Nanobody changes at the surface of a putative quinol monooxygenase

A glutamate on one strand of the target, a putative quinol monooxygenase, was the landmark of this site. It lay beside a phenylalanine-rich pocket and was hydrogen-bonded by the starting nanobody's CDR2. All structures and effects here were computed, not measured, with each outcome reflecting a model's assessment of the predicted interface.

Target sequence: MSTVSPADGQAFVVIAQFQVKPGSLDAFLDAARDDAMHSLVDEPGCRQFDIIRPAGMDDTVIFYEVYDRREDFDAHLETPHLARFRKAFPALILEERPVLFSVRHYPLQRRMHT

Starting nanobody: QVQLQESGGGLVQAGGSLRLSCAASGNTYAIYSTGWYRQAPGKEREFVAAIGFFGSTKYADSVKGRFTISRDNAKNTVYLQMNSLKPEDTAVYYCASLSNGYWGQGTQVTVSS

Modelled complex:
């Protein structure tokens, strides 16, 4: 991550946006929920994984993902649930925008035991 | 720091094939949303092909059916297989990380008639 490096206490944020094939939205959301649920349950460094449907954009879906550290997102890349999502993905999507790798400027992460 | 290094360019006869490579060092995110662009002398840089983080692909109409983009995550490398090359494919080919705006130095492809 050459342009964005979190400072101590800043979460690492990943934003993805998809245009889903007409008629495939339910299947896409099912695949996305599998990825999101296992990320939240199985990855200690995944704090948030929102699947967002913007108003007025019927076949657009956005992921908003929050990780404690960049290394926790690196760990997510090796998970079986992401692998399942990547396998399902090409049949369901018209377009994928470049993923935005970000820092959360505010709020800062709360430390454990606070 | 991410460094992108293109290779595989060269001189080839019309109808021939080349395979370009874009190797990323340092930060593996550089290849997850990766595009190929090209620029011929006196022309603007134009889009050729892209592969997204989740594996979707897009191609410029002028190369569709002839070029194939692919990715090997274990090698941190994106490939552009160029078949049925034409003289109008002559250009400097650049790879770019679309997620964070890094560009390689470019590799020359020259297609002779």
């Amino acid at each position: 991550m050459s342009t964005v490096s979190p400072a101590d206490g800043q979460a690492f944020v990943v934003i993805a946006q998809f245009q889903v094939k007409p008629g495939s939205l339910d299947a896409f959301l099912d695949a996305a929920r599998d990825d999101a649920m296992h990320s939240l349950v199985d990855e200690p460094g995944c704090r948030q994984f929102d699947i967002i449907r913007p108003a007025g954009m019927d076949d657009t879906v956005i992921f908003y993902e929050v990780y404690d550290r960049r290394e926790d997102f690196d760990a997510h890349l090796e998970t079986p649930h992401l692998a399942r999502f990547r396998k399902a993905f090409p049949a369901l999507i018209l377009e994928e925008r470049p993923v935005l790798f970000s820092v959360r400027h505010y709020p800062l992460q709360r430390r454990m035991h606070t | 720091q991410v460094q992108l290094q293109e290779s595989g360019g060269g001189l080839v006869q019309a109808g021939g094939s080349l395979r370009l490579s874009c190797a990323a060092s340092g930060n593996t995110y550089a290849i997850y949303s990766t595009g190929w662009y090209r620029q011929a002398p006196g022309k603007e840089r134009e889009f050729v092909a892209a592969i997204g983080f989740f594996g979707s692909t897009k191609y410029a109409d002028s190369v569709k059916g002839r070029f194939t983009i692919s990715r090997d995550n274990a090698k941190n490398t994106v490939y552009l297989q160029m078949n049925s090359l034409k003289p109008e494919d002559t250009a400097v080919y650049y790879c770019a990380s679309l997620s964070n705006g890094y560009w390689g130095q470019g590799t020359q492809v020259t297609v002779s008639s």

Numbering runs sequentially along each chain, not by an antibody scheme. In the binder's CDR2, Phe53, Phe54 and Ser56 bonded to that glutamate, target Glu96, while the Phe54 ring sat among target Phe18, Leu82, Phe85 and Phe89. CDR1 met the helical face carrying target Arg70 and Asp74, and binder Ser33, Leu98 and Ser99 held the target loop at Pro98 and Val99. Each mutant was made from the incumbent, the best design so far.

1. The N27L, Y102E mutant was predicted to bind about as tightly as the starting design. In CDR1, Leu27 only grazed target Arg70, which Asn27 had hydrogen-bonded, and binder Tyr29 lost its bond to target Asp74. CDR3 position 102 made no lasting contact either way. Those bonds seemed dispensable in this setting, and the start remained the incumbent.

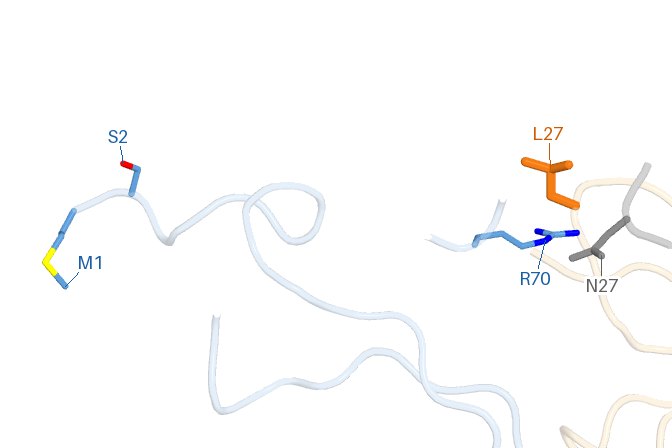
N27L near target Met1, Ser2 and Arg70, with the old side chain gray, the new one orange and target residues blue. Each close-up shows one of several predicted models, with close polar atoms joined by dashes; the text counts only contacts that most of the models share.

2. Scoring S56D with K58R suggested much poorer binding. In CDR2, Ser56 had hydrogen-bonded to target Glu96 and Lys58 had brushed target Glu95, but the mutant could not be placed reliably. Repulsion between Asp56 and the glutamate was a plausible cause, though the changes were not separated.

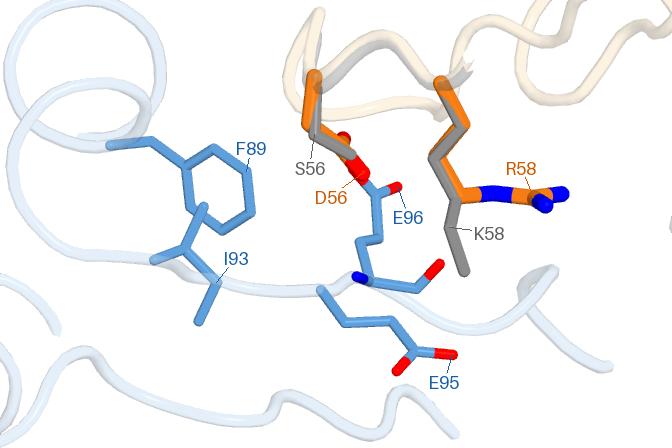
S56D and K58R laid onto the earlier pose, near target Glu95 and Glu96.

3. The Y29I, F54Y mutant was expected to bind about as well as the incumbent. Ile29 kept target Arg70 and Phe101, giving up Phe73 and the Asp74 bond but reaching Phe12. Tyr54 stayed in the target pocket, exchanging Ala16 and Val99 for Phe63, so there appeared to be room for a hydroxyl.

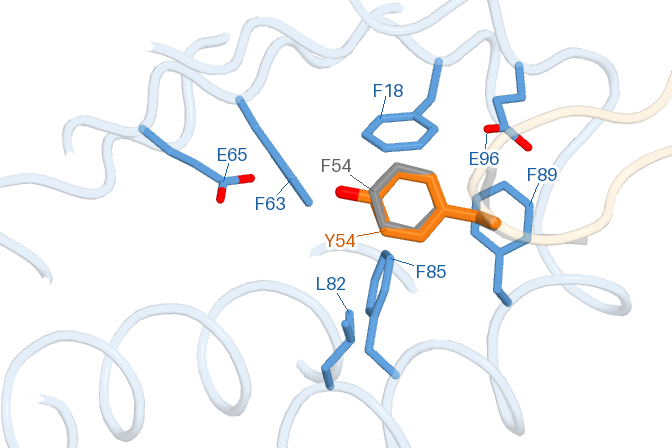
F54Y among target Phe18, Phe63, Leu82, Phe85 and Phe89.

4. With Y29S, F53L and S56G, predicted binding was about as tight as the incumbent's. Ser29 replaced ring packing with a hydrogen bond to target Arg70, and Leu53 kept target Phe73 and Val99 but not Leu77 or Phe101. Gly56 bonded to target Glu96 through its backbone, which may have covered for the missing hydroxyl.

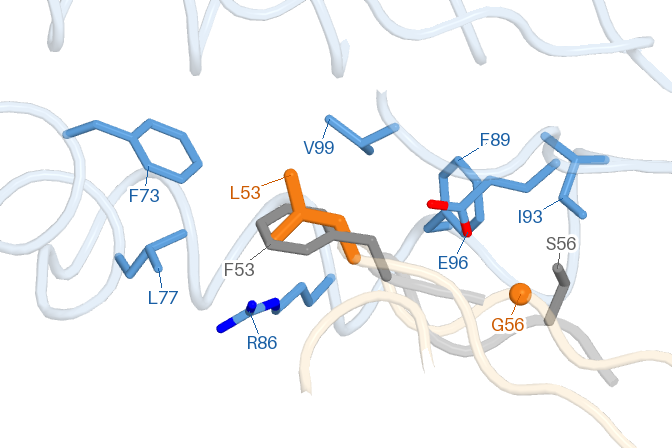
F53L and S56G with target Phe73, Leu77, Glu96 and Val99.

5. Modelling F53Y with S99I pointed to far poorer binding, and no dependable pose emerged. Phe53 had lain against target Phe73, Leu77, Val99 and Phe101, a greasy patch where burying a hydroxyl could be costly. In CDR3, isoleucine removed the hydroxyl that Ser99 had offered to the backbone of target Val99. Either change could have been responsible.

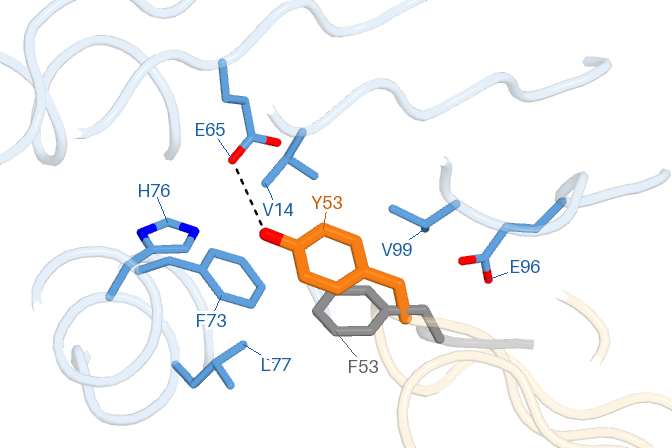
F53Y near target Phe73, Leu77, Glu96 and Val99.

6. The Y29N, F54L mutant was predicted to bind far less avidly than the incumbent. It removed both the ring lying on target Arg70, Phe73 and Phe101 and the ring filling the pocket. Shrinking two anchors together may have been too much, but without a trustworthy pose the contacts could not settle it.

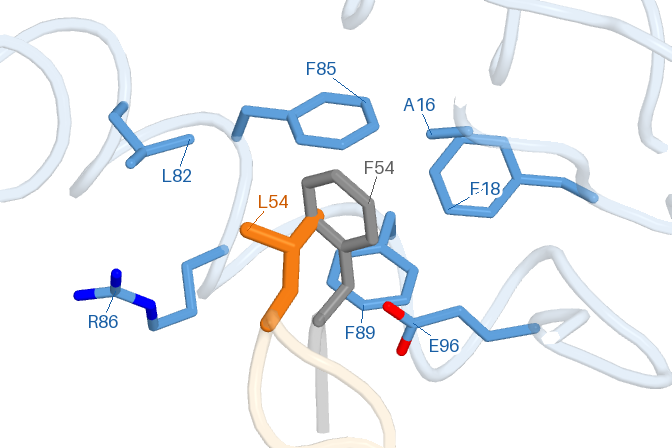
F54L among target Phe18, Leu82, Phe85 and Phe89.

7. The Y29S, S33D, N100K mutant bound far less tightly in the prediction, with no settled placement. Binder Ser33 had rested on target Pro98 and bonded to the Val99 backbone, while Asn100 in CDR3 had no regular partner. Since Y29S was tolerated in mutant 4, a carboxylate pressed against that loop was my main suspect, though an unproven one.

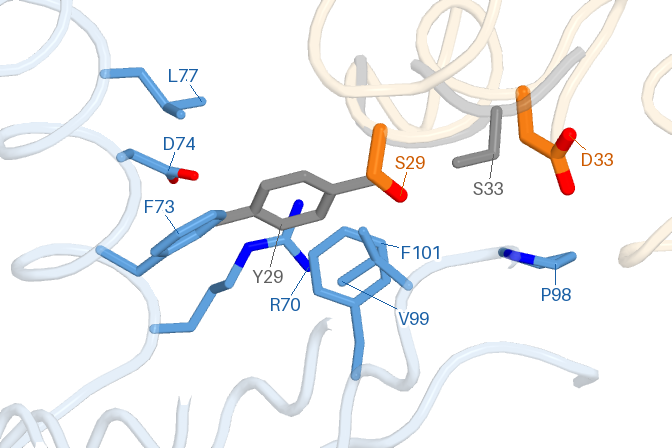
Y29S and S33D with target Arg70, Asp74, Pro98 and Val99.

8. Scoring F54L with Y102F suggested essentially unchanged binding. Leu54 still reached target Phe18, Phe85 and Phe89 and added Arg86, while Phe102 stayed clear. Binder Phe53 lost its backbone bond to that arginine, but binder Arg71 no longer held a like charge near it. The tolerance of leucine here suggested that mutant 6 had suffered from Y29N or from the pairing.

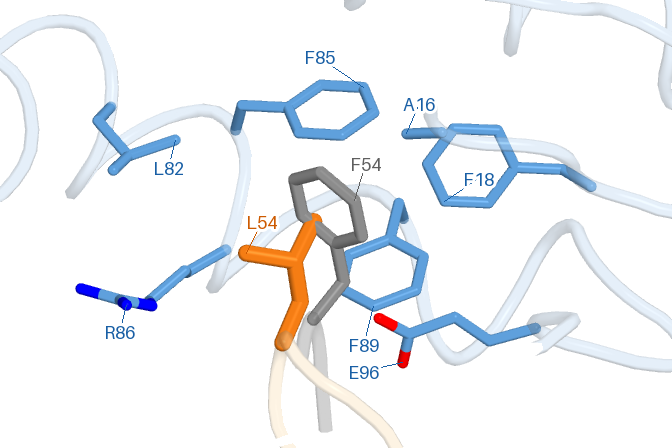
F54L with target Phe18, Phe85, Arg86 and Phe89.

9. The Y32G, F53L, L98D mutant was expected to bind much less avidly, and its position on the target was uncertain. Binder Tyr32 had covered target Leu77, and binder Leu98 had covered Pro98. With F53L tolerated in mutant 4, the likelier trouble was replacing those nonpolar contacts with a flexible glycine and a charge.

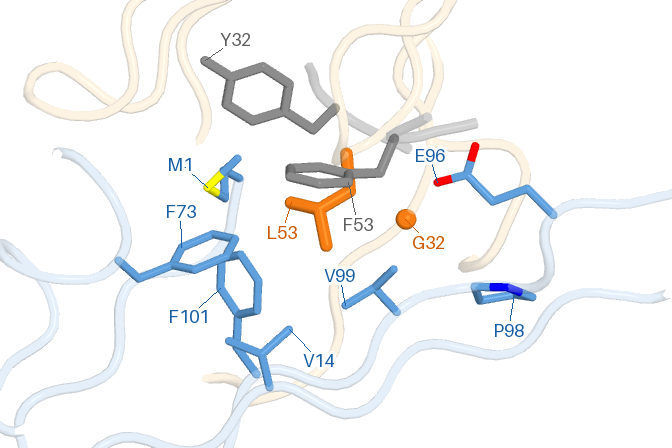
F53L and Y32G near target Phe73, Pro98, Val99 and Phe101.

10. The G52Q, F53L, N100M mutant was predicted to bind more tightly than the incumbent. Gly52 had hardly reached target Glu96, whereas Gln52 lay against both Glu96 and Pro98. Leu53 covered less than the ring had, Met100 found no steady partner, and binder Ser99 lost its bond to target Val99. Filling the space beside CDR2 was a reasonable explanation, although G52Q was never tested alone. All three changes were carried forward.

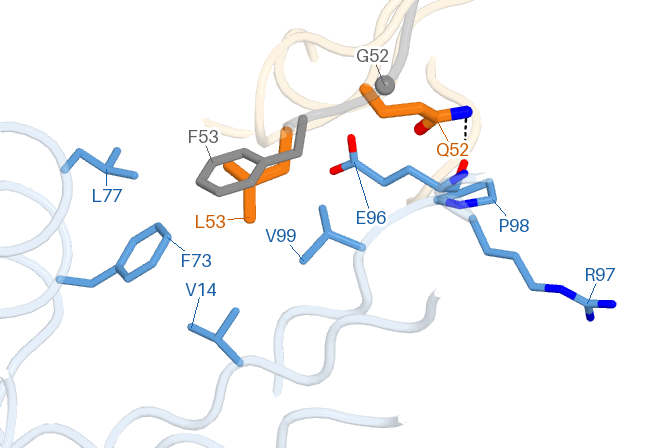
F53L and G52Q with target Phe73, Glu96, Pro98 and Val99.

11. Modelling F54M with G101D suggested better binding. Met54 gave up target Phe18 but picked up Phe85 and Arg86, keeping Leu82, Phe89 and the backbone bond to Glu96. Its flexible chain perhaps fitted the helical wall of the pocket better. Asp101 in CDR3 made no lasting contact, though binder Ser99 regained its bond to target Val99. Both changes entered the incumbent.

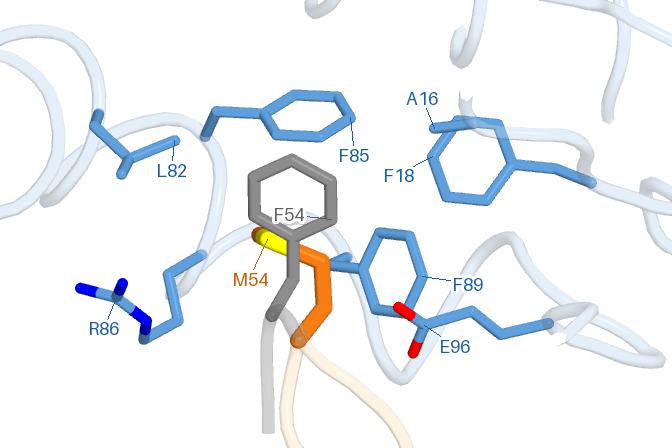
F54M among target Phe18, Leu82, Phe85, Arg86 and Phe89.

12. The N27D, G55P mutant was expected to bind more avidly than the incumbent. Asn27 had by now only skimmed target Arg70, but Asp27 formed a salt bridge with it. Pro55 made glancing contact with target Phe89 and Glu96 and may have stiffened the CDR2 turn. Either effect could have outweighed some lost packing, including binder Met54 on target Leu82. Both changes were kept.

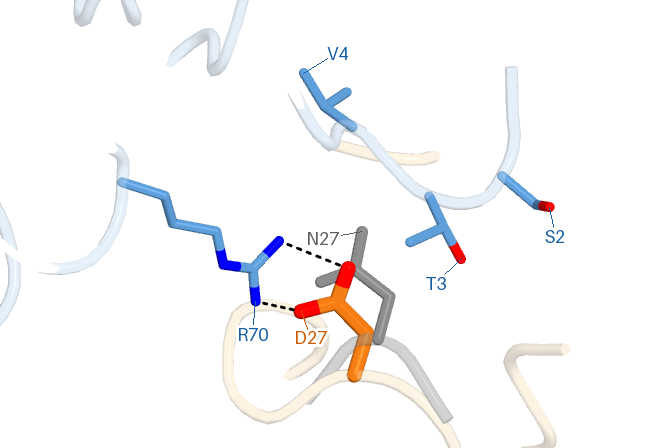
N27D beside target Ser2, Thr3, Val4 and Arg70.

13. With S56N and L98Y, predicted binding was far weaker than the incumbent's. Asn56 held target Glu96 through its backbone, replacing the serine's side-chain bond. Tyr98 still lay on target Pro98, but neighbouring binder Ser99 lost its bond to the target Val99 backbone. The larger residues may have disturbed both spots, though these modest shifts did not fully explain the drop.

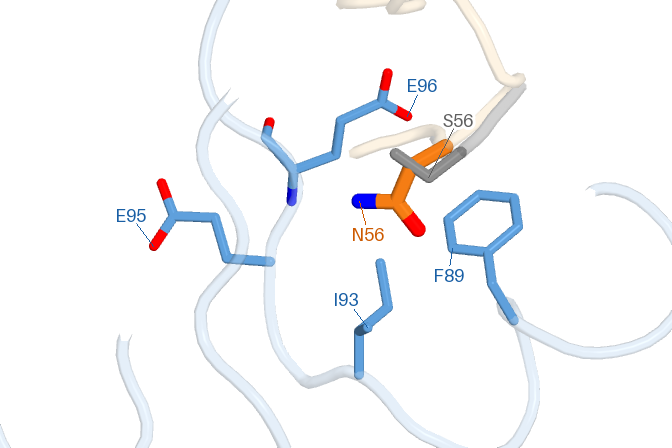
S56N near target Phe89, Ile93, Glu95 and Glu96.

14. Scoring Y29F with M54L suggested much poorer binding. Without its hydroxyl, Phe29 lost the bonds to target Asp74 and the Arg70 backbone, along with packing on Phe73. Leu54 traded side-chain contact with target Arg86 for Phe18. The incumbent's salt bridge from Lys58 to target Glu95 also went, as did its Ser99 bond. Both positions had accepted substitutions earlier, so the cost probably depended on the pairing or the remodelled interface.

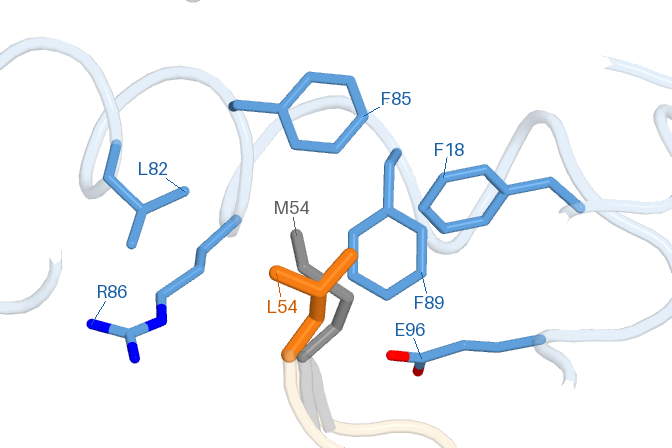
M54L among target Phe18, Phe85, Arg86 and Phe89.

15. The L53R, M54F mutant was predicted to bind far less avidly. Arg53 made a salt bridge with target Glu96, but the binder shifted, and positions 53 and 54 lost their backbone bonds to that glutamate. Binder Asp27 also parted from target Arg70, although binder Tyr32 found new bonds on that helix. The new charge pair apparently could not replace the original backbone grip.

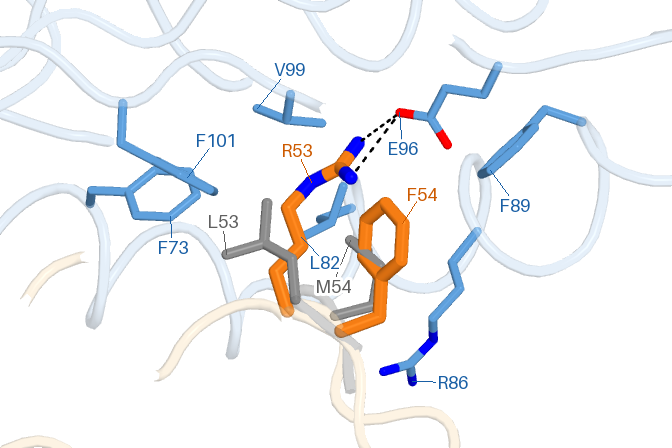
M54F and L53R near target Arg86, Phe89, Glu96 and Val99, with the old binder laid onto the new pose.

16. The M54F, M100T mutant was computed to bind less tightly than the incumbent. Phe54 touched more of the target pocket, adding Ala16, Phe18, Phe63 and Leu82, but stopped packing against Arg86. Thr100 lost methionine's faint contacts with the target's N-terminus and Phe101, and binder Lys58 lost its salt bridge. Wider pocket contact did not ensure a gain, and the responsible change remained unclear.

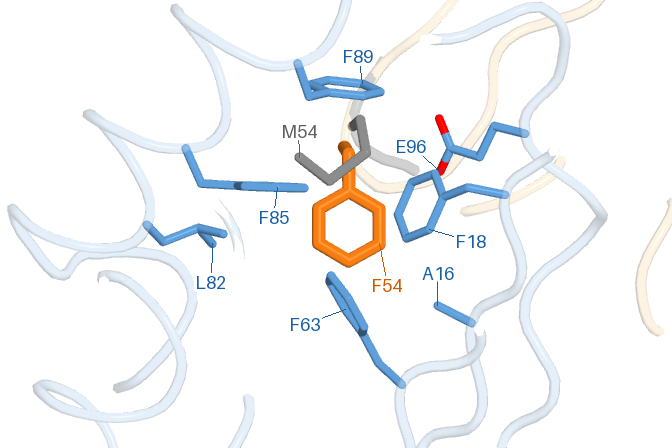
M54F among target Ala16, Phe18, Phe63, Leu82 and Phe89.

17. Modelling D27Y with Y29I indicated much poorer binding and gave no reliable complex. The pair removed both the acid facing target Arg70 and the hydroxyl bonded to target Asp74. Y29I had been tolerated in mutant 3, so losing the salt bridge, alone or together with the tyrosine, probably loosened CDR1.

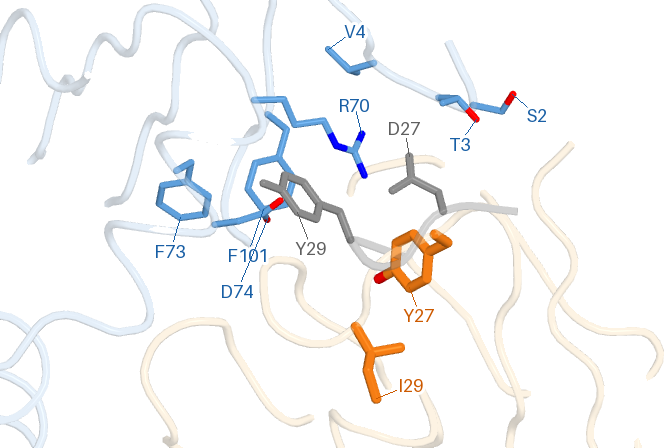
Y29I and D27Y laid onto the earlier pose, near target Arg70, Phe73 and Asp74.

18. The Y32F, L98R mutant was expected to bind less avidly than the incumbent. Phe32 kept target Leu77 and Phe101, and Arg98 kept target Pro98. The losses lay nearby: binder Ser33 no longer bonded to target Val99, and binder Gln52 and Ser99 came away from target Pro98 and Phe101, respectively. A long, charged side chain may have unsettled this patch, though Y32F could have contributed.

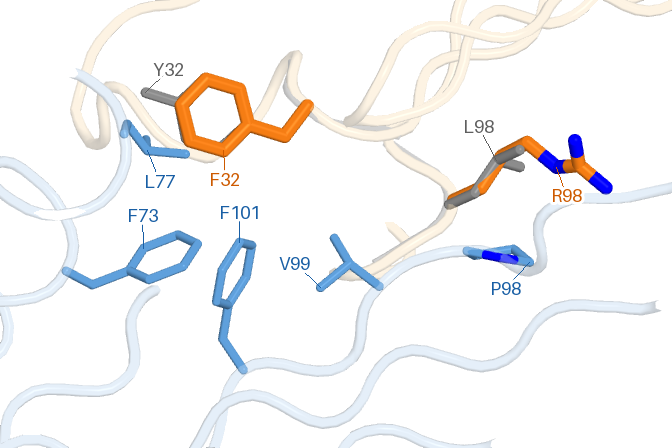
Y32F and L98R with target Leu77, Pro98, Val99 and Phe101.

19. The D27A, P55F, L98Y mutant was predicted to bind far less tightly. Ala27 could not bridge to target Arg70, and binder Tyr29 lost its hydrogen bonds to the same helix. Phe55 gained packing on target Arg86 and Tyr98 stayed on target Pro98. The added nonpolar contact seemingly did not repay the polar losses, though removing the proline or enlarging position 98 may also have hurt.

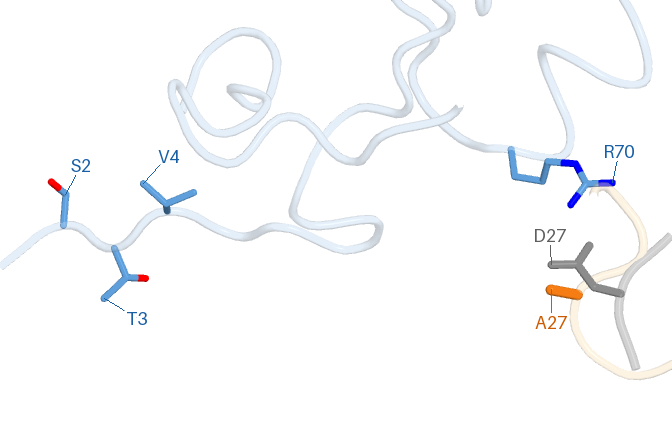
D27A beside target Ser2, Thr3, Val4 and Arg70.

The best design overall was mutant 12, carrying N27D, G52Q, F53L, F54M, G55P, N100M and G101D. It was predicted to bind far better than the start, with a confidently modelled interface.

Final nanobody: QVQLQESGGGLVQAGGSLRLSCAASGDTYAIYSTGWYRQAPGKEREFVAAIQLMPSTKYADSVKGRFTISRDNAKNTVYLQMNSLKPEDTAVYYCASLSMDYWGQGTQVTVSS

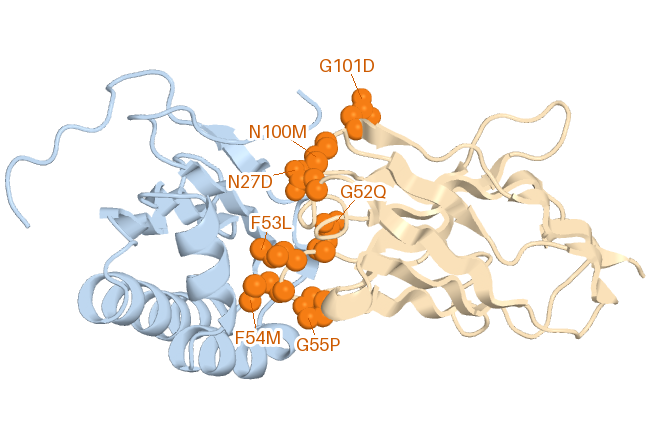
The final complex, with the target pale blue, the binder pale orange and side chains that differ from the start as orange spheres.

For this target, the predictions favored a CDR2 that held target Glu96 through the backbone of positions 53 and 54, with a small residue such as serine at 56. The best combination had Gln52 against target Glu96 and Pro98, a nonpolar Leu53 on Val99, proline at 55, and Lys58 paired with target Glu95. Position 54 called for a largely hydrophobic side chain in the pocket. Several served in the starting background, while methionine belonged to the best design.

In CDR1, they favored an acid at 27 facing target Arg70, tyrosine at 29 bonding to target Asp74, and an aromatic ring at 32 over target Leu77. Along the target loop, they favored binder Ser33 and Ser99 bonding to the Val99 backbone, with binder Leu98 on Pro98.

The things to avoid were acids at binder positions 33 and 56, arginine or tyrosine at 53, charged or bulkier residues at 98, and isoleucine at 99. Every mutant combined changes, so these preferences remained inferences about predicted binding.